Scientist: The target is an archaeal ArnR1-like winged helix-turn-helix domain-containing protein: MTRDRRSKLDLYADILEAIKEKSRKTHIVYKANLNFKRCEDYLQELKDNGLIKVKAHSPLQWDVTEKGKEFLEKYDQLRDLLPR

The starting nanobody, numbered sequentially, is: QVQLQESGGGLVQAGGSLRLSCATSTHLSSGYAVAWFRQAPGKEREFVAVLYFSFDIIDYANSVKNRFTISRDNAKNTVYLQMNSLKPEDTAVYYCAAGLYIEDYRDLREYGNWGQGTQVTVSS

Co-folded model of the target and the binder:
């Protein structure tokens, strides 16, 4: 699907929450409804922005940084201001 | 589909240096990892080093840390393994391997493309 209706902020939040649950790429792809290419692109972007870091190499696993946790807190606060 | 060719092996005295090259038949996109594995006679093929093109990941087996350096030259479609302070224990056939979207880059089973190997012999 080339069209994803989620905003970039929604995608970041989905990926960060997936990493908190299980930090492996296969889980992140499944949980955040991505493909491998998009998943790698977003993981690189999140890493470059300091929201995640590499936790382990074999297999590759990520952790959410303190900045990433702060992002999620602010994201949740913003979402709580809007009716669903 | 990607073809790999190693070169640069040979005979070297302990303490010496060699640089191995792994030429790829085509440019490898950012989702690839290129790794070096080695196999001594009678032993299993073991991980040596990896360059994961995404995430700025470079990693080494503990036995070669601070002696070996992996790098690449994108213009030449070539990954290098600089081997310094060589020991007789480093004697092996060295293979380069490439894999796309690898999760466990130390696991040789995840690599779909392999070179033919180049012999490195370190004499005491």
């Amino acid at each position: 699907m080339t069209r994803d209706r989620r905003s970039k902020l929604d995608l970041y939040a989905d990926i960060l929450e997936a990493i908190k649950e299980k930090s492996r790429k296969t889980h992140i792809v499944y949980k955040a409804n991505l493909n491998f290419k998009r998943c790698e692109d977003y993981l690189q972007e999140l890493k470059d922005n300091g929201l995640i870091k590499v936790k382990a190499h074999s297999p590759l696993q990520w952790d959410v940084t303190e900045k990433g946790k702060e992002f999620l807190e602010k994201y949740d606060q913003l979402r709580d201001l809007l009716p669903r | 589909q990607v073809q790999l060719q190693e070169s640069g092996g040979g005979l070297v005295q302990a303490g010496g240096s060699l640089r191995l090259s792994c030429a790829t038949s085509t440019h490898l996109s950012s989702g690839y990892a290129v790794a070096w594995f080695r196999q001594a006679p009678g032993k299993e093929r073991e991980f040596v080093a990896v360059l994961y093109f995404s995430f700025d990941i470079i990693d080494y087996a503990n036995s070669v840390k601070n002696r070996f350096t992996i790098s690449r030259d994108n213009a030449k479609n070539t990954v290098y393994l600089q081997m310094n302070s060589l020991k007789p224990e480093d004697t092996a056939v060295y293979y380069c391997a490439a894999g796309l979207y690898i999760e466990d880059y130390r696991d040789l089973r995840e690599y779909g493309n392999w070179g033919q190997g180049t012999q490195v012999t370190v004499s005491s």

Colleague: All structures and binding effects here come from computation rather than measurement.

Scientist: The first mutant pairs D59G in CDR2 with Y105G in CDR3. The starting design has no reliable pose, so neither old residue has known contacts. Would this compromise the hold on the target?

Colleague: Yes, the predicted hold is weaker, and we keep the starting design. The pose stays uncertain, so no contacts explain the loss.

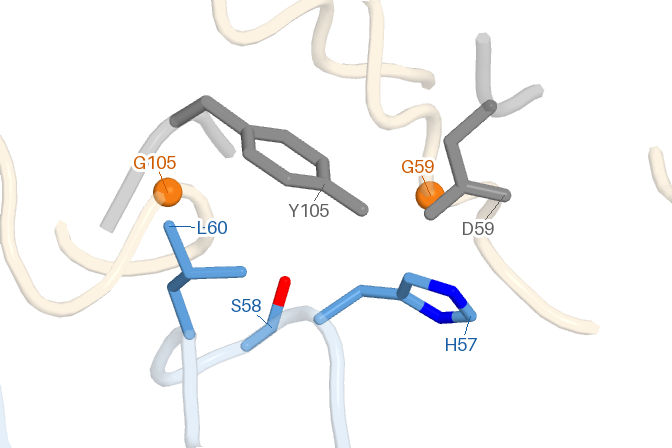
D59G and Y105G near target His57, Ser58 and Leu60, with old side chains gray, new ones orange and target residues blue. The close-ups each come from a single predicted structure, whose polar contacts are dashed; only those that persist from model to model count as bonds in the text.

Scientist: Ser30 in CDR1 has no known contacts either. Does S30N retain, exceed or fall short of the starting design's binding?

Colleague: It is predicted to exceed it and becomes the working design. A pose emerges, but Asn30 makes no lasting contact with the target, so any help is probably indirect.

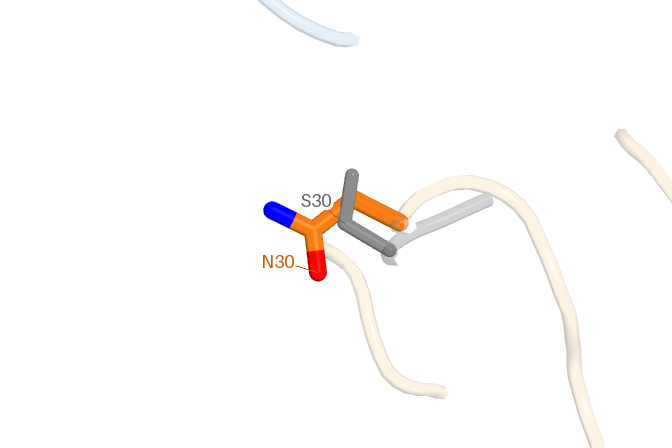
S30N, with no target residue close enough to draw.

Scientist: Binder Asp59 now grazes target His57, and Arg106 in CDR3 rests on target Ser58. Does D59G with R106I weaken the interaction?

Colleague: Yes, greatly in the prediction, and the pose becomes unreliable. Gly59 may loosen CDR2, or branched, nonpolar Ile106 may suit the serine poorly; this pair cannot separate the two.

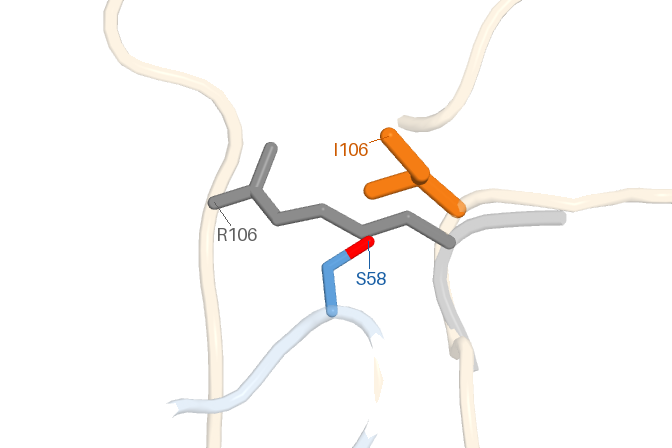
R106I, laid onto the earlier design's pose, beside target Ser58.

Scientist: Binder Tyr105 hydrogen-bonds to target His57 and packs against it, while Arg106 meets target Ser58. Would Y105L with R106K compromise the hold?

Colleague: Unlikely; the modelled hold tightens greatly, and both enter the working design. Leu105 makes a backbone-to-backbone hydrogen bond with target His57 and packs against His57 and Leu60, while Lys106 keeps the Ser58 contact. In CDR2, Phe55 and Ile57 shift from target Leu60 to Val54, and Asp56 gains a salt bridge to target Lys47. The smaller leucine may let both loops seat better, though lysine could share the credit.

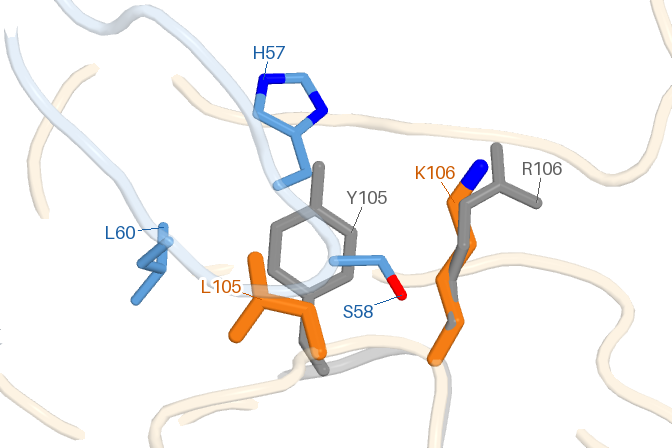
Y105L and R106K with target His57, Ser58 and Leu60.

Scientist: Ile58 in CDR2 only brushes target His57, and Ile102 in CDR3 hydrogen-bonds through its backbone to target Lys25. How does I58T with I102A compare with the working design?

Colleague: Its predicted binding falls short. Both contacts survive, but binder Phe55 leaves target Glu40 and the Asp56 salt bridge disappears. One or both isoleucines may support the loops' shape with their nonpolar bulk.

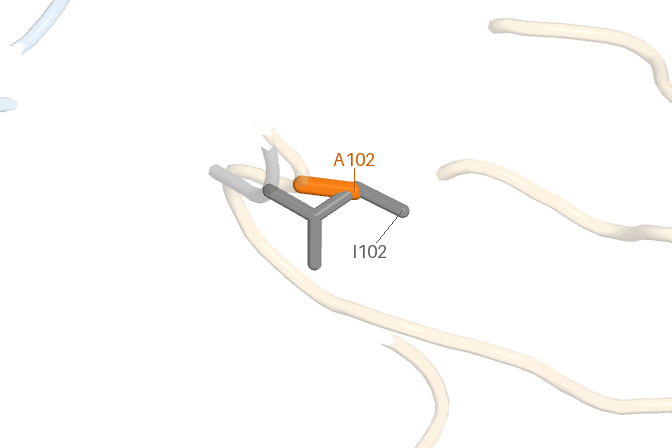
I102A, with no target residue within drawing range.

Scientist: Binder Leu105 has that backbone bond and lies against target His57 and Leu60. Does L105R alone weaken the interaction?

Colleague: Yes, the computed interaction is far weaker, with no dependable pose. A long, charged side chain probably fits badly where leucine covers a nonpolar patch.

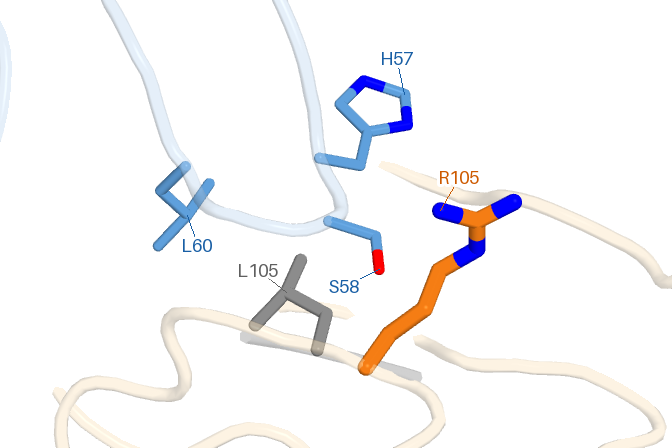
L105R, overlaid on the earlier design's pose, with target His57, Ser58 and Leu60.

Scientist: Neither Phe53 in CDR2 nor Gly99 in CDR3 steadily touches the target. Would F53W with G99A compromise the hold?

Colleague: Unlikely; it is expected to tighten, and both join the working design. Neither new residue makes a steady contact, and binder Asp56 even loses its salt bridge to target Lys47. Tryptophan might improve internal packing, or alanine might stiffen CDR3, but the contacts don't explain the gain.

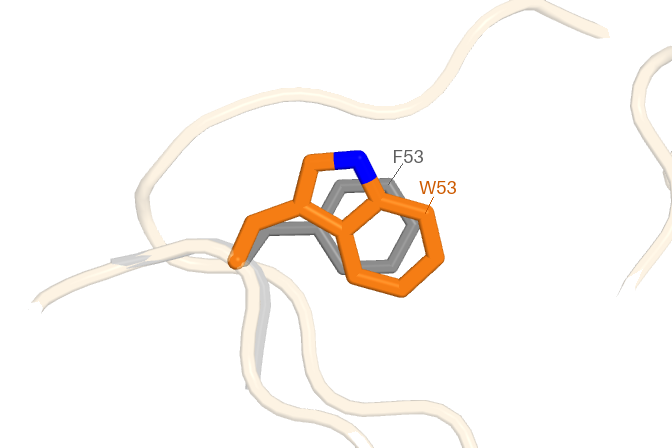
F53W, with no target residue near enough to show.

Scientist: Binder Ile58 still just brushes target His57. Does I58V retain, exceed or fall short of the working design's binding?

Colleague: It retains about the same predicted binding, so Ile58 stays. Valine makes the same glancing contact and is also branched and nonpolar, which may be all this position needs.

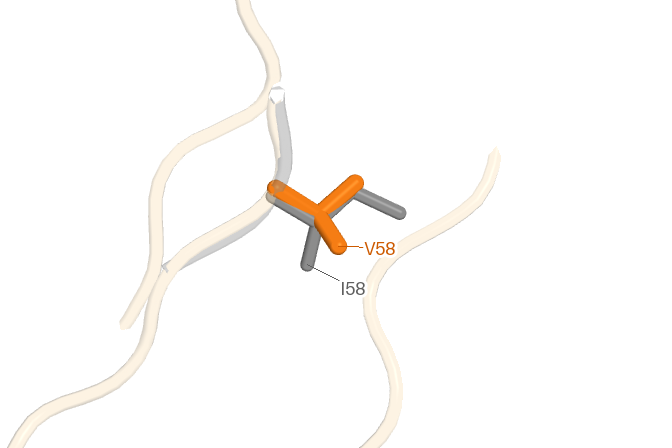
I58V, with no target residue close enough to appear.

Scientist: Binder Leu105 sits on target His57 and Leu60, and Lys106 on Ser58. Does L105Y with K106L weaken the interaction?

Colleague: Yes, by a large predicted margin. Tyr105 hydrogen-bonds to target His57 and packs on it and Ser58, but loses the Leu60 contact and the backbone-to-backbone bond. Leu106 still meets Ser58. Binder Phe55 leaves target Val54, Glu103 shifts its packing from target Thr26 to Arg24, and the Asp56 salt bridge returns. Tyrosine may unseat the loops, although losing lysine could also matter.

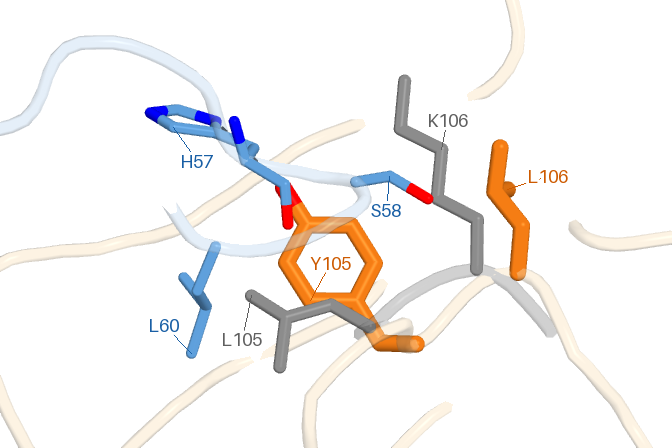
L105Y and K106L beside target His57, Ser58 and Leu60.

Scientist: Binder Ile57 packs against target Val54 and His57, and Leu105 against that same histidine and Leu60. Would I57F with L105F compromise the hold?

Colleague: Yes, severely in the model, leaving no trustworthy pose. Both replacements are nonpolar, so shape is the likelier problem: either ring might crowd the space around target His57.

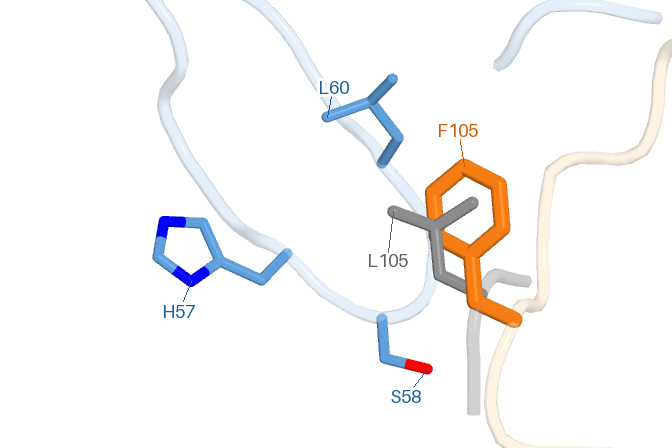
L105F with target His57, Ser58 and Leu60.

Scientist: Ser54 in CDR2 touches and hydrogen-bonds to target Glu40 on a helix, while binder Ile57 meets target Val54 and His57. Where does S54Q with I57L stand against the working design?

Colleague: Its computed binding falls far short. Gln54 packs against target Glu40 and Gln44, hydrogen-bonding to the former's backbone and to the latter. However, binder Tyr52 and Phe55 stop packing on Glu40, and Leu57 keeps only target Val54. The longer glutamine may push its neighbours off the helix, or leucine may fit less well than isoleucine.

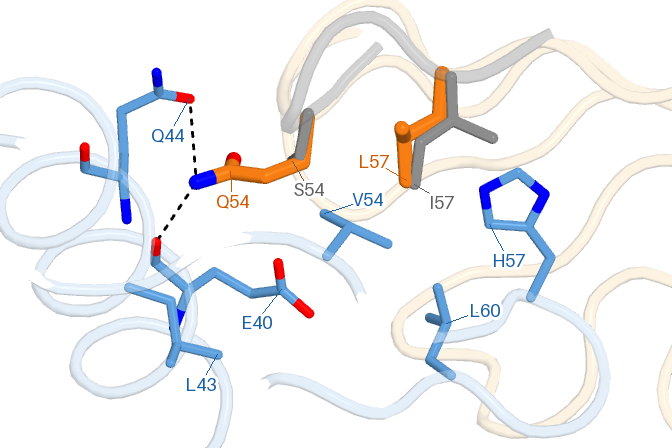
S54Q and I57L among target Glu40, Leu43, Gln44, Val54, His57 and Leu60.

Scientist: Binder Phe55 nestles among target Glu40, Leu43, Gln44, Lys47, Val54 and Trp62, with a backbone hydrogen bond to Gln44. Ile57 lies against target Val54 and His57. Does F55L with I57L weaken the interaction?

Colleague: Yes, the predicted loss is large. Leu57 keeps both contacts and Leu55 keeps the backbone bond, but Leu55 packs only on target Gln44 and Lys47. Binder Ser54 also stops packing on Glu40. Leucine probably cannot fill the pocket between helix and strands as the ring does, though I57L may contribute.

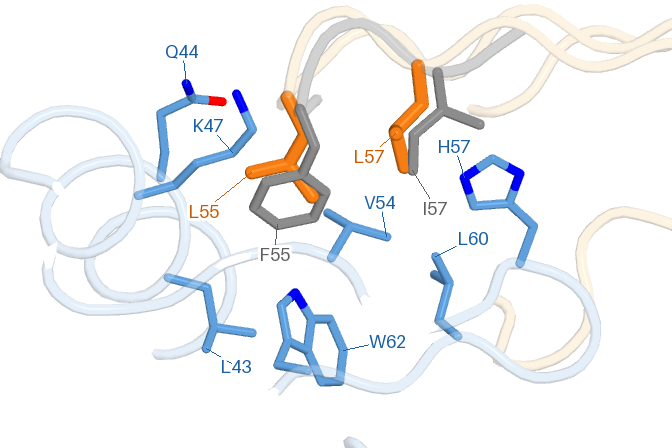
F55L and I57L with target Leu43, Gln44, Lys47, Val54, His57, Leu60 and Trp62.

Scientist: In CDR3, Glu103 forms a salt bridge with target Arg24, packs on Lys25 and Thr26, hydrogen-bonds to Thr26 and pairs backbones with Leu60. Binder Asp104 hydrogen-bonds to target Ser58 and rests on it and Pro59. Would E103S with D104Y compromise the hold?

Colleague: Unlikely; the modelled hold stays about the same, and the working design is unchanged. Ser103 keeps only the backbone bond, and Tyr104 keeps the packing without the hydrogen bond. Binder Leu105 and Lys106 gain backbone hydrogen bonds to target Ser58, which may offset the losses.

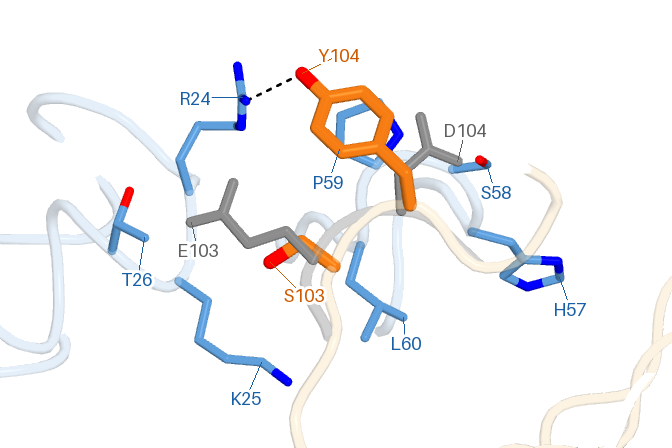
E103S and D104Y with target Arg24, Lys25, Thr26, His57, Ser58, Pro59 and Leu60.

Scientist: Binder Phe55 fills its pocket, and Glu103 engages target Arg24, Lys25, Thr26 and Leu60. Does F55I with E103Q retain, exceed or fall short of the working design's binding?

Colleague: It is predicted to fall far short. Ile55 has no stable target contact, and binder Ser54 stops packing on Glu40. Neutral Gln103 loses the salt bridge and one Thr26 hydrogen bond but keeps the rest. Since the previous mutant tolerates losing more at 103, I suspect the vacated pocket, though neither replacement is isolated.

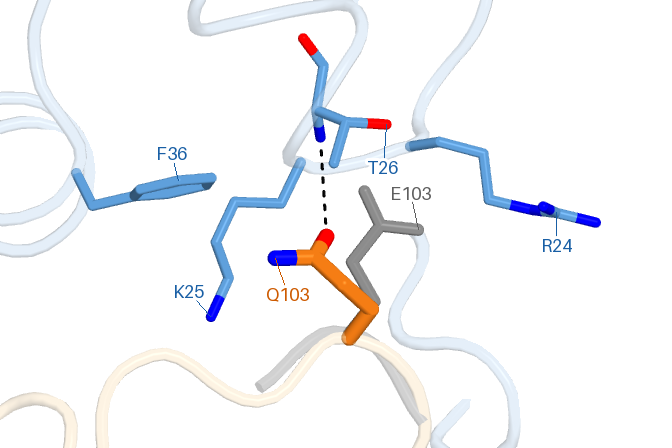
E103Q near target Arg24, Lys25, Thr26 and Phe36.

Scientist: Gly31 in CDR1 makes only a glancing contact with target Glu40. Does G31R weaken the interaction?

Colleague: Yes, sharply in the prediction. Arg31 packs on target Glu40 and forms a salt bridge with Asp41, but sits near the like-charged Lys37. Although the Asp56 salt bridge returns, binder Ser54 loses its Glu40 packing, and Phe55 loses target Val54 and its Gln44 bond. The added bulk probably displaces CDR2, and repulsion may add to the cost.

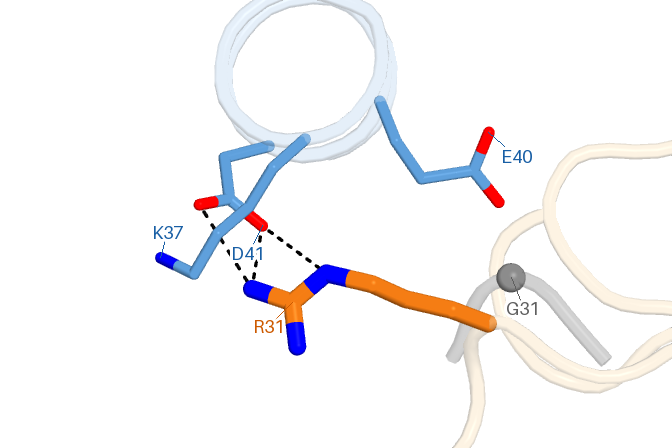
G31R with target Lys37, Glu40 and Asp41.

Scientist: Binder Gly31 skims target Glu40, and Glu103 holds target Arg24, Lys25, Thr26 and Leu60. Would G31N with E103S compromise the hold?

Colleague: Yes, the expected hold is far weaker. Asn31 touches and hydrogen-bonds to target Glu40, while Ser103 keeps only its Leu60 backbone bond. The Asp56 salt bridge reappears, but binder Tyr52 and Ser54 lose their Glu40 packing, and Phe55 its Gln44 bond. The resemblance to G31R suggests crowding even without charge, though E103S, here without D104Y, may also cost something.

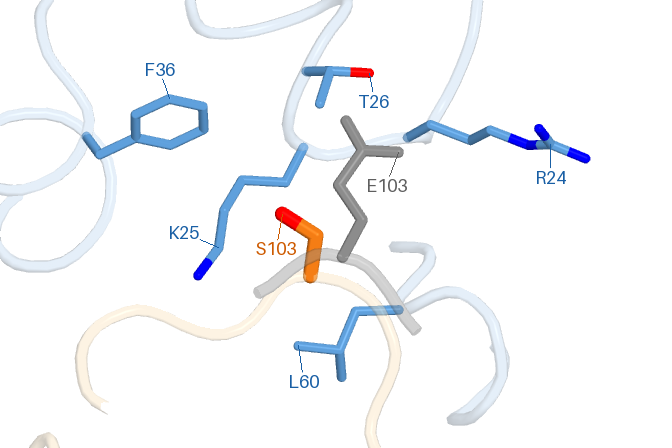
E103S with target Arg24, Lys25, Thr26, Phe36 and Leu60.

Scientist: Which design is best overall?

Colleague: The one carrying S30N, F53W, G99A, Y105L and R106K, with a confident modelled interface and far better predicted binding than the start: QVQLQESGGGLVQAGGSLRLSCATSTHLSNGYAVAWFRQAPGKEREFVAVLYWSFDIIDYANSVKNRFTISRDNAKNTVYLQMNSLKPEDTAVYYCAAALYIEDLKDLREYGNWGQGTQVTVSS

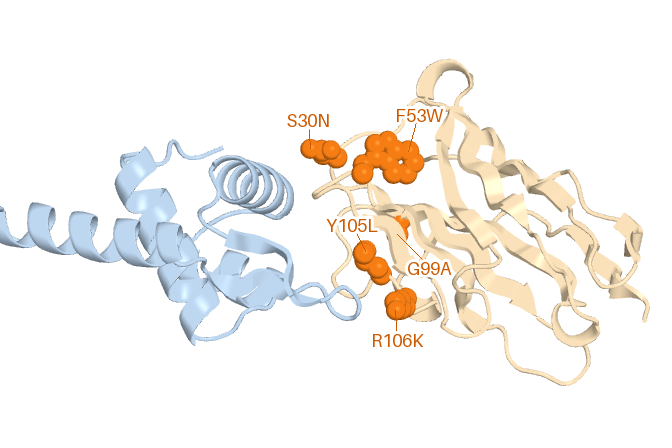
The final complex, with the target pale blue, the binder pale orange and side chains that differ from the start as orange spheres.

Scientist: What does this target want from a binder?

Colleague: The predictions favor a close fit from CDR2 and CDR3. In CDR2, that means aromatic Phe55 in the pocket by target Leu43, Val54 and Trp62, small, polar Ser54 at target Glu40, and branched, nonpolar Ile57 against target Val54 and His57. Binder Tyr52 hydrogen-bonds to target Lys25 and Glu40, and Asp59 to target His57.

In CDR3, they favor compact, nonpolar Leu105 against target His57 and Leu60, with Lys106 beside target Ser58. Binder Tyr101 lies on target Phe36, Lys37 and Glu40, though it is never varied. Glu103 and Asp104 supply polar contacts but tolerate at least one joint replacement.

The predictions disfavor arginine or rings at binder position 105, aliphatic substitutes for Phe55 and added bulk at Gly31, although much of that evidence comes from paired replacements. An extra salt bridge or hydrogen bond does not appear to repay unseating CDR2.